# Designing a minibinder against a ryanodine receptor Ryr domain-containing protein

Target, a ryanodine receptor Ryr domain-containing protein: MKSSPRKIARTAHDAIRRFNLILGDTDTLWKEEPEKVKRVWTKHVTYIIDHPDSDARTVHELWRNYKEGEGWIFGEDKSRDEKTHPCLTSYDELHEIEKMKYYIFIETVLEQSK

Starting binder: DEEKEDELEEIKDLLKILDRIAKRIKEKIKRGGKKNSSDDKLLEILEKIAEIVKEELKKLLKKQ

Folding the sequences together gives this model.
Amino acid sequence: MKSSPRKIARTAHDAIRRFNLILGDTDTLWKEEPEKVKRVWTKHVTYIIDHPDSDARTVHELWRNYKEGEGWIFGEDKSRDEKTHPCLTSYDELHEIEKMKYYIFIETVLEQSK
Amino acid sequence: DEEKEDELEEIKDLLKILDRIAKRIKEKIKRGGKKNSSDDKLLEILEKIAEIVKEELKKLLKKQ
């Protein structure tokens, strides 16, 4: 059976979480993510399934539009209290390591949706 | 135990995904001709991360 978009979203989330852990960052377990966040991951998975030629730039803009819609702005440090995130920039200004997360997301979705 | 087996599987899955990304970038360079500094930097970072992931996998397999 094909994996549902929600199951694919968990798989992509876990892969990116493992990537972040290897880089020395902490990250949230899927089961601890708010339902709102899980729905956003699932929505973005569905988008990639429907548009399989999407690239990392597109995924960045999906994430950015969501964050900015929630009131987040650019800041050098990630802060939930101040709603700042260092990746709220244009795609071309991202460090290459941050772009890798989008490649992981897309590759995972395309692999799991076959 | 069960947590170790889940971690091992996650690391194996991540390594497979990183390998596919690397192959896709290398194919882009071959087809498109001129590689740019962004592609070079991405491949360099990818190779360093893949090496770290492989070392983590080796350590887990030896303890198994």

All structures and binding outcomes described here are computed rather than measured.

## 1. L14W/I21Y

Is the L14W/I21Y variant predicted to bind more strongly or more weakly than the starting binder?

Result: Far more weakly in the prediction, so the start remains the running best. Binder L14 originally rests against target R18, F19 and I104, and binder I21 against target M100, Y103, I104 and E107. The variant cannot be placed reliably on the target. Two large rings may overcrowd this surface, but neither mutation can be blamed individually.

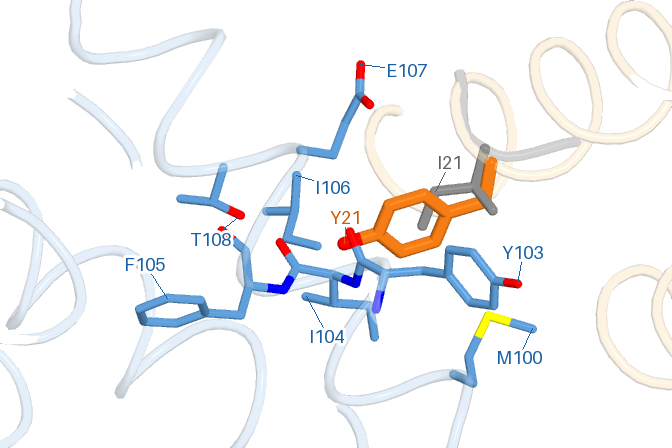
I21Y, laid onto the earlier design's pose, with the old side chain gray, the new one orange, and target residues including M100, Y103, I104 and E107 blue. In every panel, a dashed line is a polar contact in that particular model; the text goes by what most predictions agree on, which may be fewer bonds.

## 2. I45E

How does predicted binding shift, if at all, with I45E?

Result: It shifts upward in the model, and I45E is carried forward. Binder I45 touches target E96, whereas E45 touches both E96 and M100, and binder I25 gains contact with target Y103. Glutamate's carbon stem may provide packing while its charged tip reaches water, though the contacts do not fully explain why an acid suits a spot beside another acid.

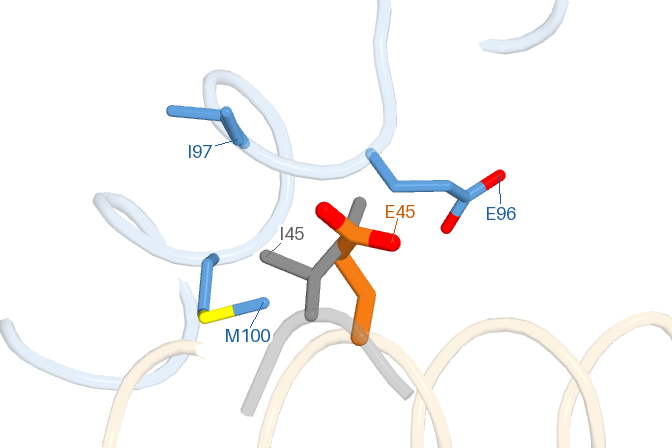
I45E beside target E96, I97 and M100.

## 3. L14Y/E45D

How does L14Y/E45D compare with the running best?

Result: It is predicted to underperform by a wide margin and is discarded. In the running best, binder L14 meets target R18 and F19, and binder E45 meets target E96 and M100. No dependable bound arrangement emerges for the variant. Tyrosine could be too bulky, aspartate too short, or both.

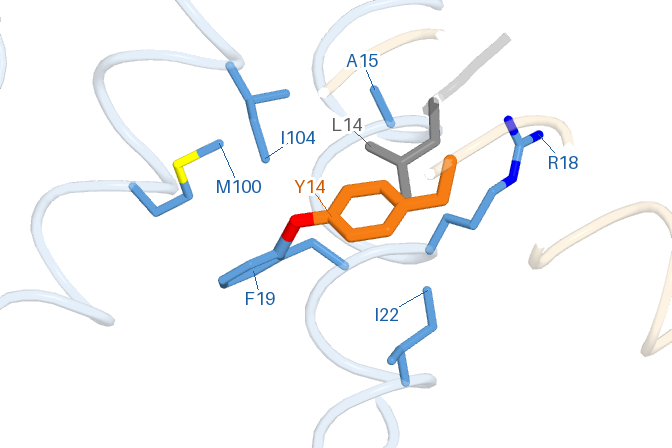
L14Y among target A15, R18, F19, I22, M100 and I104.

## 4. E10D

Is the E10D variant expected to bind less well than the running best?

Result: Yes, far less well by prediction, so E10 stays. Binder E10 forms a salt bridge with target R18 while lying near the like charge of target D14. D10 keeps the bridge, presses against R18 and is no longer close to D14. These contacts do not explain so large a loss, but evidently preserving the charge is not enough.

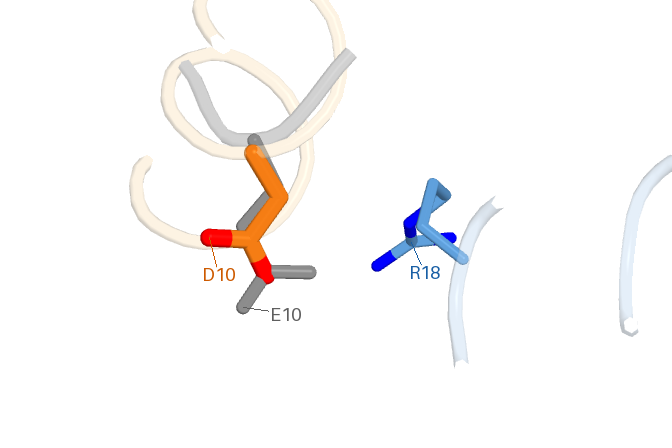
E10D next to target R18.

## 5. I21M

Will the modelled binder hold the target less tightly after I21M?

Result: Yes, the predicted hold is looser, and I21 stays. Binder I21 lies against target Y103, I104 and E107. M21 keeps these and adds target M100, but binder I25 loses target Y103 and binder I49 loses M100. The longer side chain may win its extra contact at its neighbours' expense.

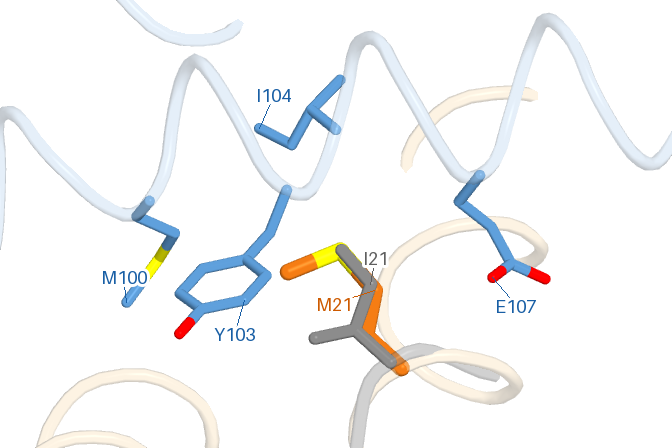
I21M with target M100, Y103, I104 and E107.

## 6. I52F

Which word fits the I52F variant's predicted binding: stronger or weaker?

Result: Neither; it is computed to be about equal, and the running best is unchanged. Binder I52 only grazes target I22, while F52 settles against it. Fuller hydrophobic contact brings no evident benefit, perhaps because this spot on helix 2 lies at the rim of the interface.

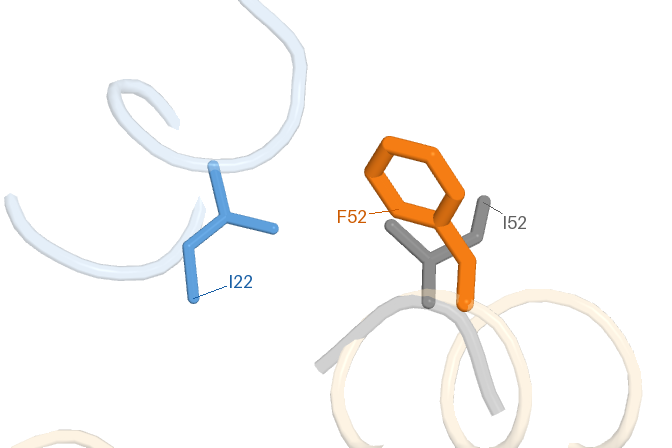
I52F beside target I22.

## 7. I49V

Which way, if any, does I49V move predicted binding?

Result: Modelled binding moves upward, and I49V joins I45E in the running best. Binder I49 contacts target F19 and M100. Valine, though a carbon smaller, keeps both and also meets target L23. A compact branched side chain may let helix 2 sit more snugly on this hydrophobic patch.

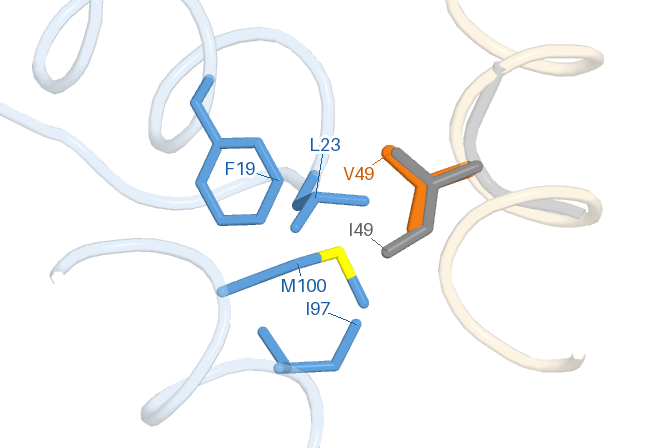
I49V among target F19, L23, I97 and M100.

## 8. L8I/I17T

How does L8I/I17T fare against the running best?

Result: It is predicted to outperform it, and both mutations are kept. Binder position 8 has no lasting target contact before or after, and binder T17 touches target I104 and E107 just as I17 does. Elsewhere, binder I11 gains target I22, and binder R20 is no longer near the like charge of target K114. A small adjustment of helix 1 could account for the gain, with either mutation responsible.

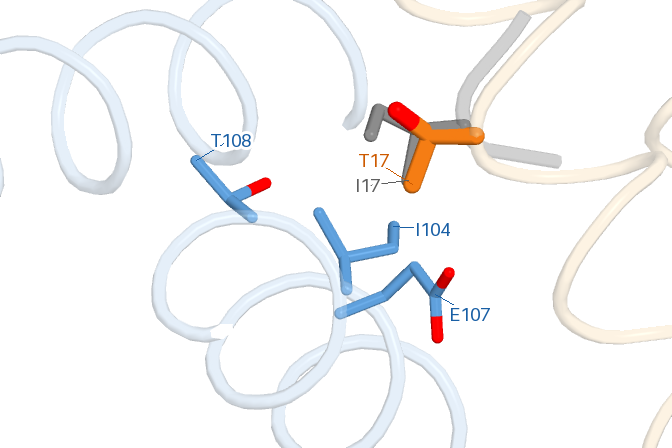
I17T near target I104, E107 and T108.

## 9. T17I/I21M

Does the model have T17I/I21M binding less well than the running best?

Result: Yes, predicted binding is much poorer, and the variant is dropped. Both positions keep their target partners, I104 and E107, plus Y103 for position 21. However, binder I25, L42 and E56 lose target Y103, E96 and I22, respectively. Methionine may be disturbing the packing as in variant 5, and undoing T17 may add to the cost.

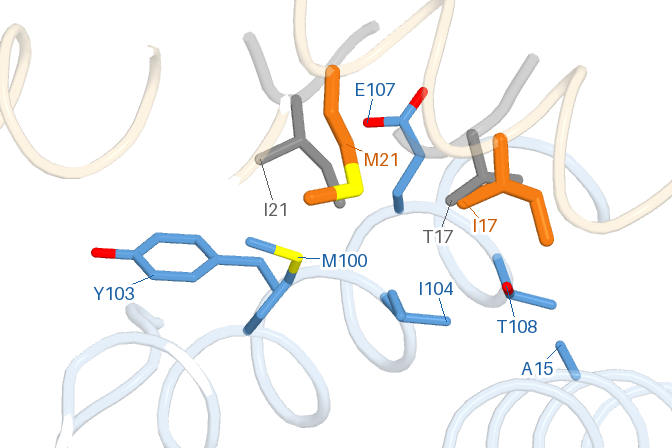
T17I and I21M with target residues including M100, Y103, I104 and E107.

## 10. I21V/K28Q/S38A

Should we expect the target to be bound less tightly after I21V/K28Q/S38A?

Result: No, more tightly according to the prediction, and all three mutations are carried forward. Binder V21 retains target Y103, I104 and E107. Binder Q28 lies against target Y103 and hydrogen-bonds to it, where K28 has no stable contact, while binder A38 gives up serine's faint touch on target K99.

Binder R24 shifts its packing from target E107 to Y103, and binder L42 gains target K99. Binder T17 loses E107, and binder R20 loses its salt bridge to target E111. Closer engagement of Y103 is a plausible source of the gain, but no single mutation can take the credit.

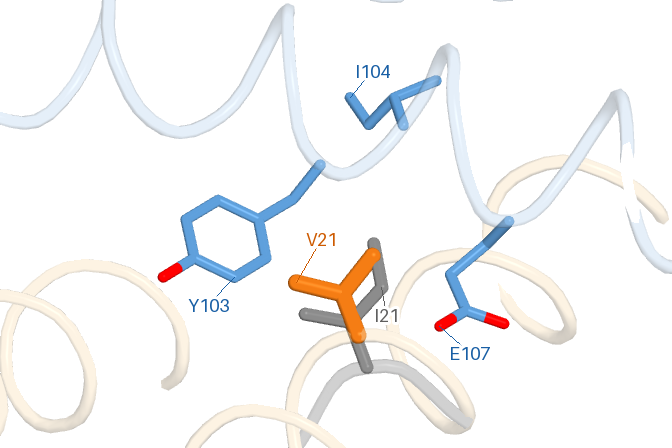
I21V against target Y103, I104 and E107.

## 11. I11W

Stronger or weaker: which describes predicted binding with I11W?

Result: Much weaker in the model, so I11 stays. Either side chain contacts target R18 and I22. With tryptophan, binder E10, T17 and I52 gain packing against target R18, E107 and I22, respectively, while binder E7, V21 and R24 lose it against target R18, I104 and Y103. Such scattered changes suggest that the large ring shifts the whole binder.

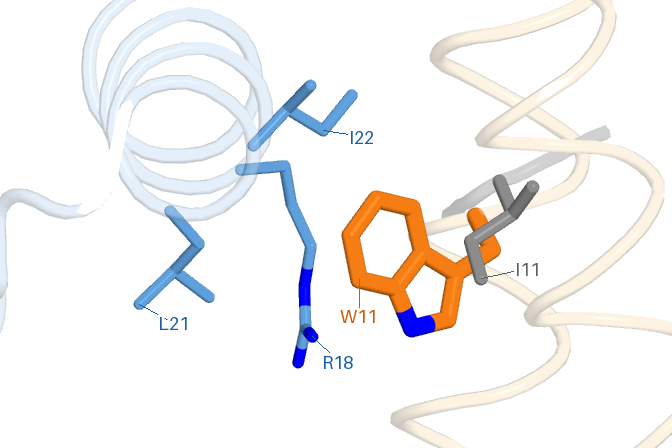
I11W beside target R18, L21 and I22.

## 12. E7Y/E10D/I25Y

What shift in binding, if any, is predicted for E7Y/E10D/I25Y?

Result: Computed binding falls steeply, and the running best stands. Beforehand, binder E7 and E10 both form salt bridges with target R18, and binder I25 leans on target Y103. The variant's placement is too uncertain to read contacts from. E10D is already costly alone in variant 4, so the tyrosines' share is unknown.

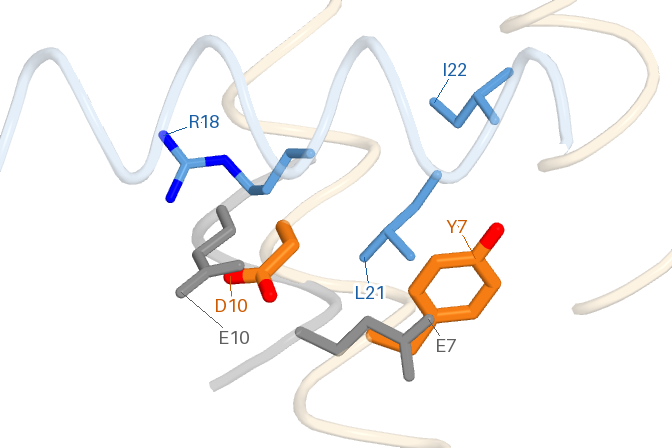
E7Y and E10D with target R18, L21 and I22.

## 13. L18Q

How does L18Q measure up to the running best?

Result: It is predicted to underperform and is not kept. Binder L18 sits against target I104, whereas Q18 merely brushes target F19. Binder L14 picks up I104, and binder R24 hydrogen-bonds to the backbone of target S54, but these gains apparently fail to offset putting a polar amide on a hydrophobic surface.

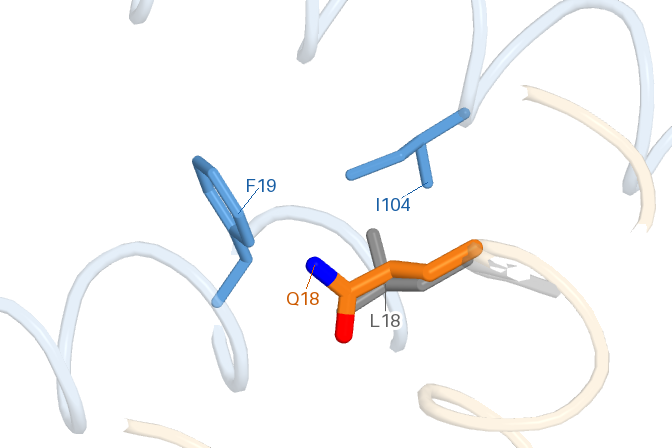
L18Q near target F19 and I104.

## 14. L14E/I25A/E56D

Is L14E/I25A/E56D predicted to bind less well than the running best?

Result: Yes, far less well in the model, and it is set aside. In the running best, binder L14 contacts target R18 and F19, binder I25 target Y103, and binder E56 target I22. The variant yields no trustworthy complex. Charge beside F19 and shorter side chains at the other two sites could each contribute.

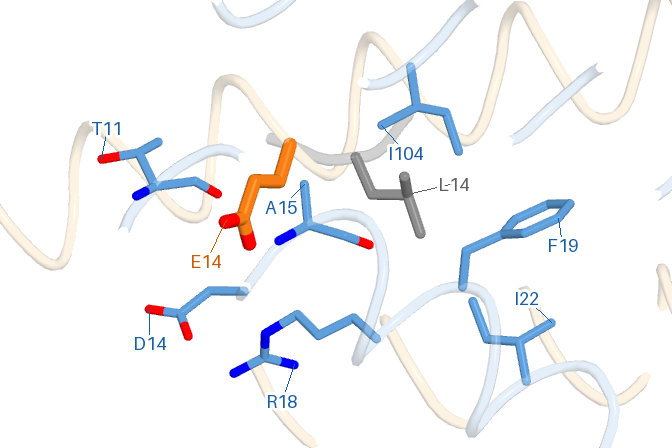
L14E among target residues including D14, R18, F19 and I104.

## 15. G32S

Will G32S loosen the binder's predicted grip on the target?

Result: No, the modelled grip is about equally tight, and G32 stays. Neither glycine nor serine at this binder position makes sustained contact with the target, so the added hydroxyl presumably has little to act on.

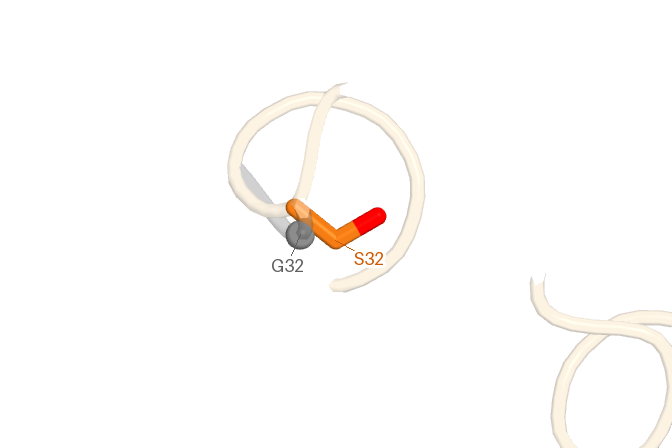
G32S, with no target residue close enough to be drawn.

## 16. L18R

Is stronger or weaker the word for predicted binding after L18R?

Result: Weaker, with a large predicted loss, so L18 stays. Binder L18 makes a hydrophobic contact with target I104, and with arginine in its place the binder finds no reliable position. Together with L18Q, this suggests that the site needs a nonpolar side chain and tolerates a long, charged one especially poorly.

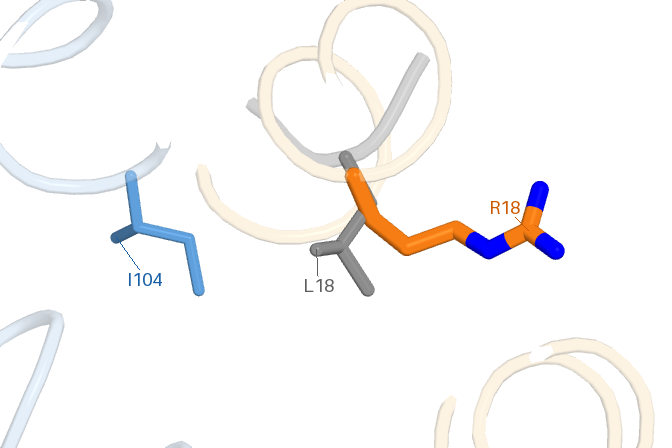
L18R beside target I104.

## 17. L14W/R20Y/L42Y

Does predicted binding shift with L14W/R20Y/L42Y, and if so, which way?

Result: It shifts sharply downward in the model, and nothing is carried forward. Before mutation, binder L14 meets target R18 and F19, binder R20 bridges to target E107 and touches E111, and binder L42 nestles among target E96, K99, M100 and Y103. The new contacts cannot be established with confidence. Aromatic bulk may again crowd the interface, and tyrosine cannot replace arginine's charge.

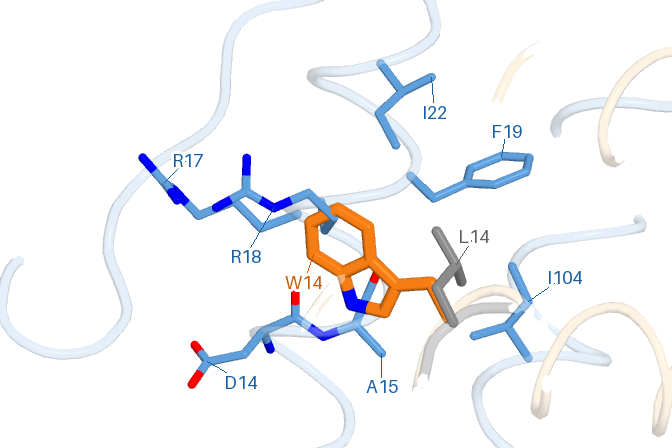
L14W, laid onto the earlier design's pose, with target residues including R18, F19, I22 and I104.

## 18. E7I

How does E7I perform relative to the running best?

Result: It is predicted to roughly match it, so E7 stays. Binder I7 still lies against target R18 but cannot form glutamate's salt bridge, and binder V21 loses target I104. That bridge seems dispensable, perhaps because binder E10 also pairs with R18.

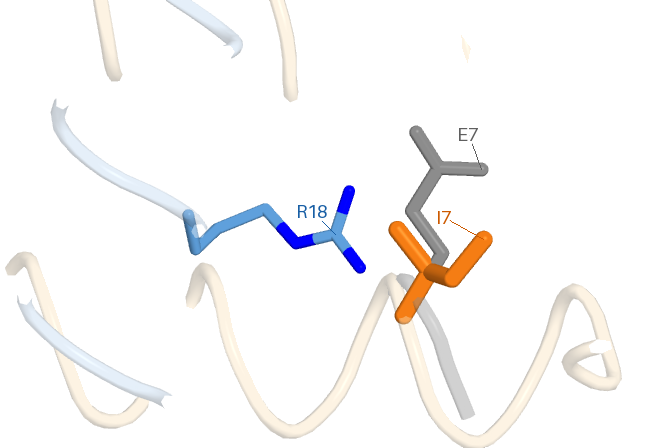
E7I next to target R18.

## The final design and what this target wants

The best design overall is variant 10, which carries L8I/I17T/I21V/K28Q/S38A/I45E/I49V. It is predicted to bind far better than the start, with a confidently modelled interface.

Final binder: DEEKEDEIEEIKDLLKTLDRVAKRIKEQIKRGGKKNSADDKLLEELEKVAEIVKEELKKLLKKQ

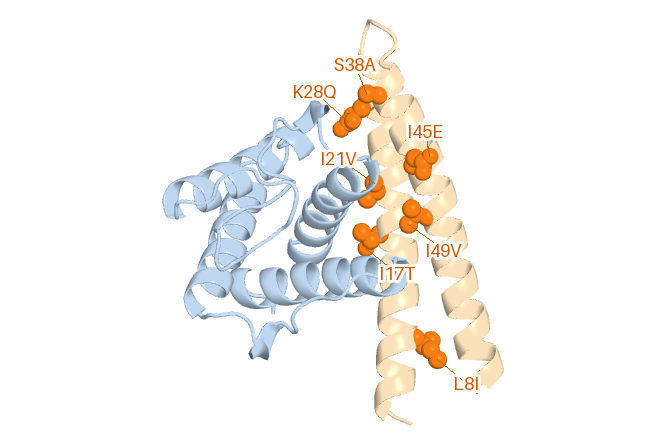
The final complex, with the target pale blue, the binder pale orange and side chains that differ from the start as orange spheres.

The predictions favor modestly sized aliphatic side chains over the target's hydrophobic surface of F19, I22, M100, Y103 and I104. Binder I11, L14, L18, V21 and I25 supply them from helix 1, and L42, L46, V49 and V53 from helix 2. Valine at 49 helps on its own, while V21 and the small polar T17 are supported only as parts of combined changes.

Around this core, the predictions favor polar side chains. Binder E10 pairs with target R18, binder R20 and R24 with target E107, and binder K41 with target E96, while binder Q28 hydrogen-bonds to target Y103. Glutamate is preferred to aspartate at binder position 10 and to isoleucine at 45. The single mutations at 7, 32 and 52 make little difference.

On the binder, the predictions argue against tryptophan at 11, methionine at 21, and polar or charged residues at 18. Keeping L14 also looks prudent: every variant replacing it with a ring or an acid fares far worse, although each carries other mutations too.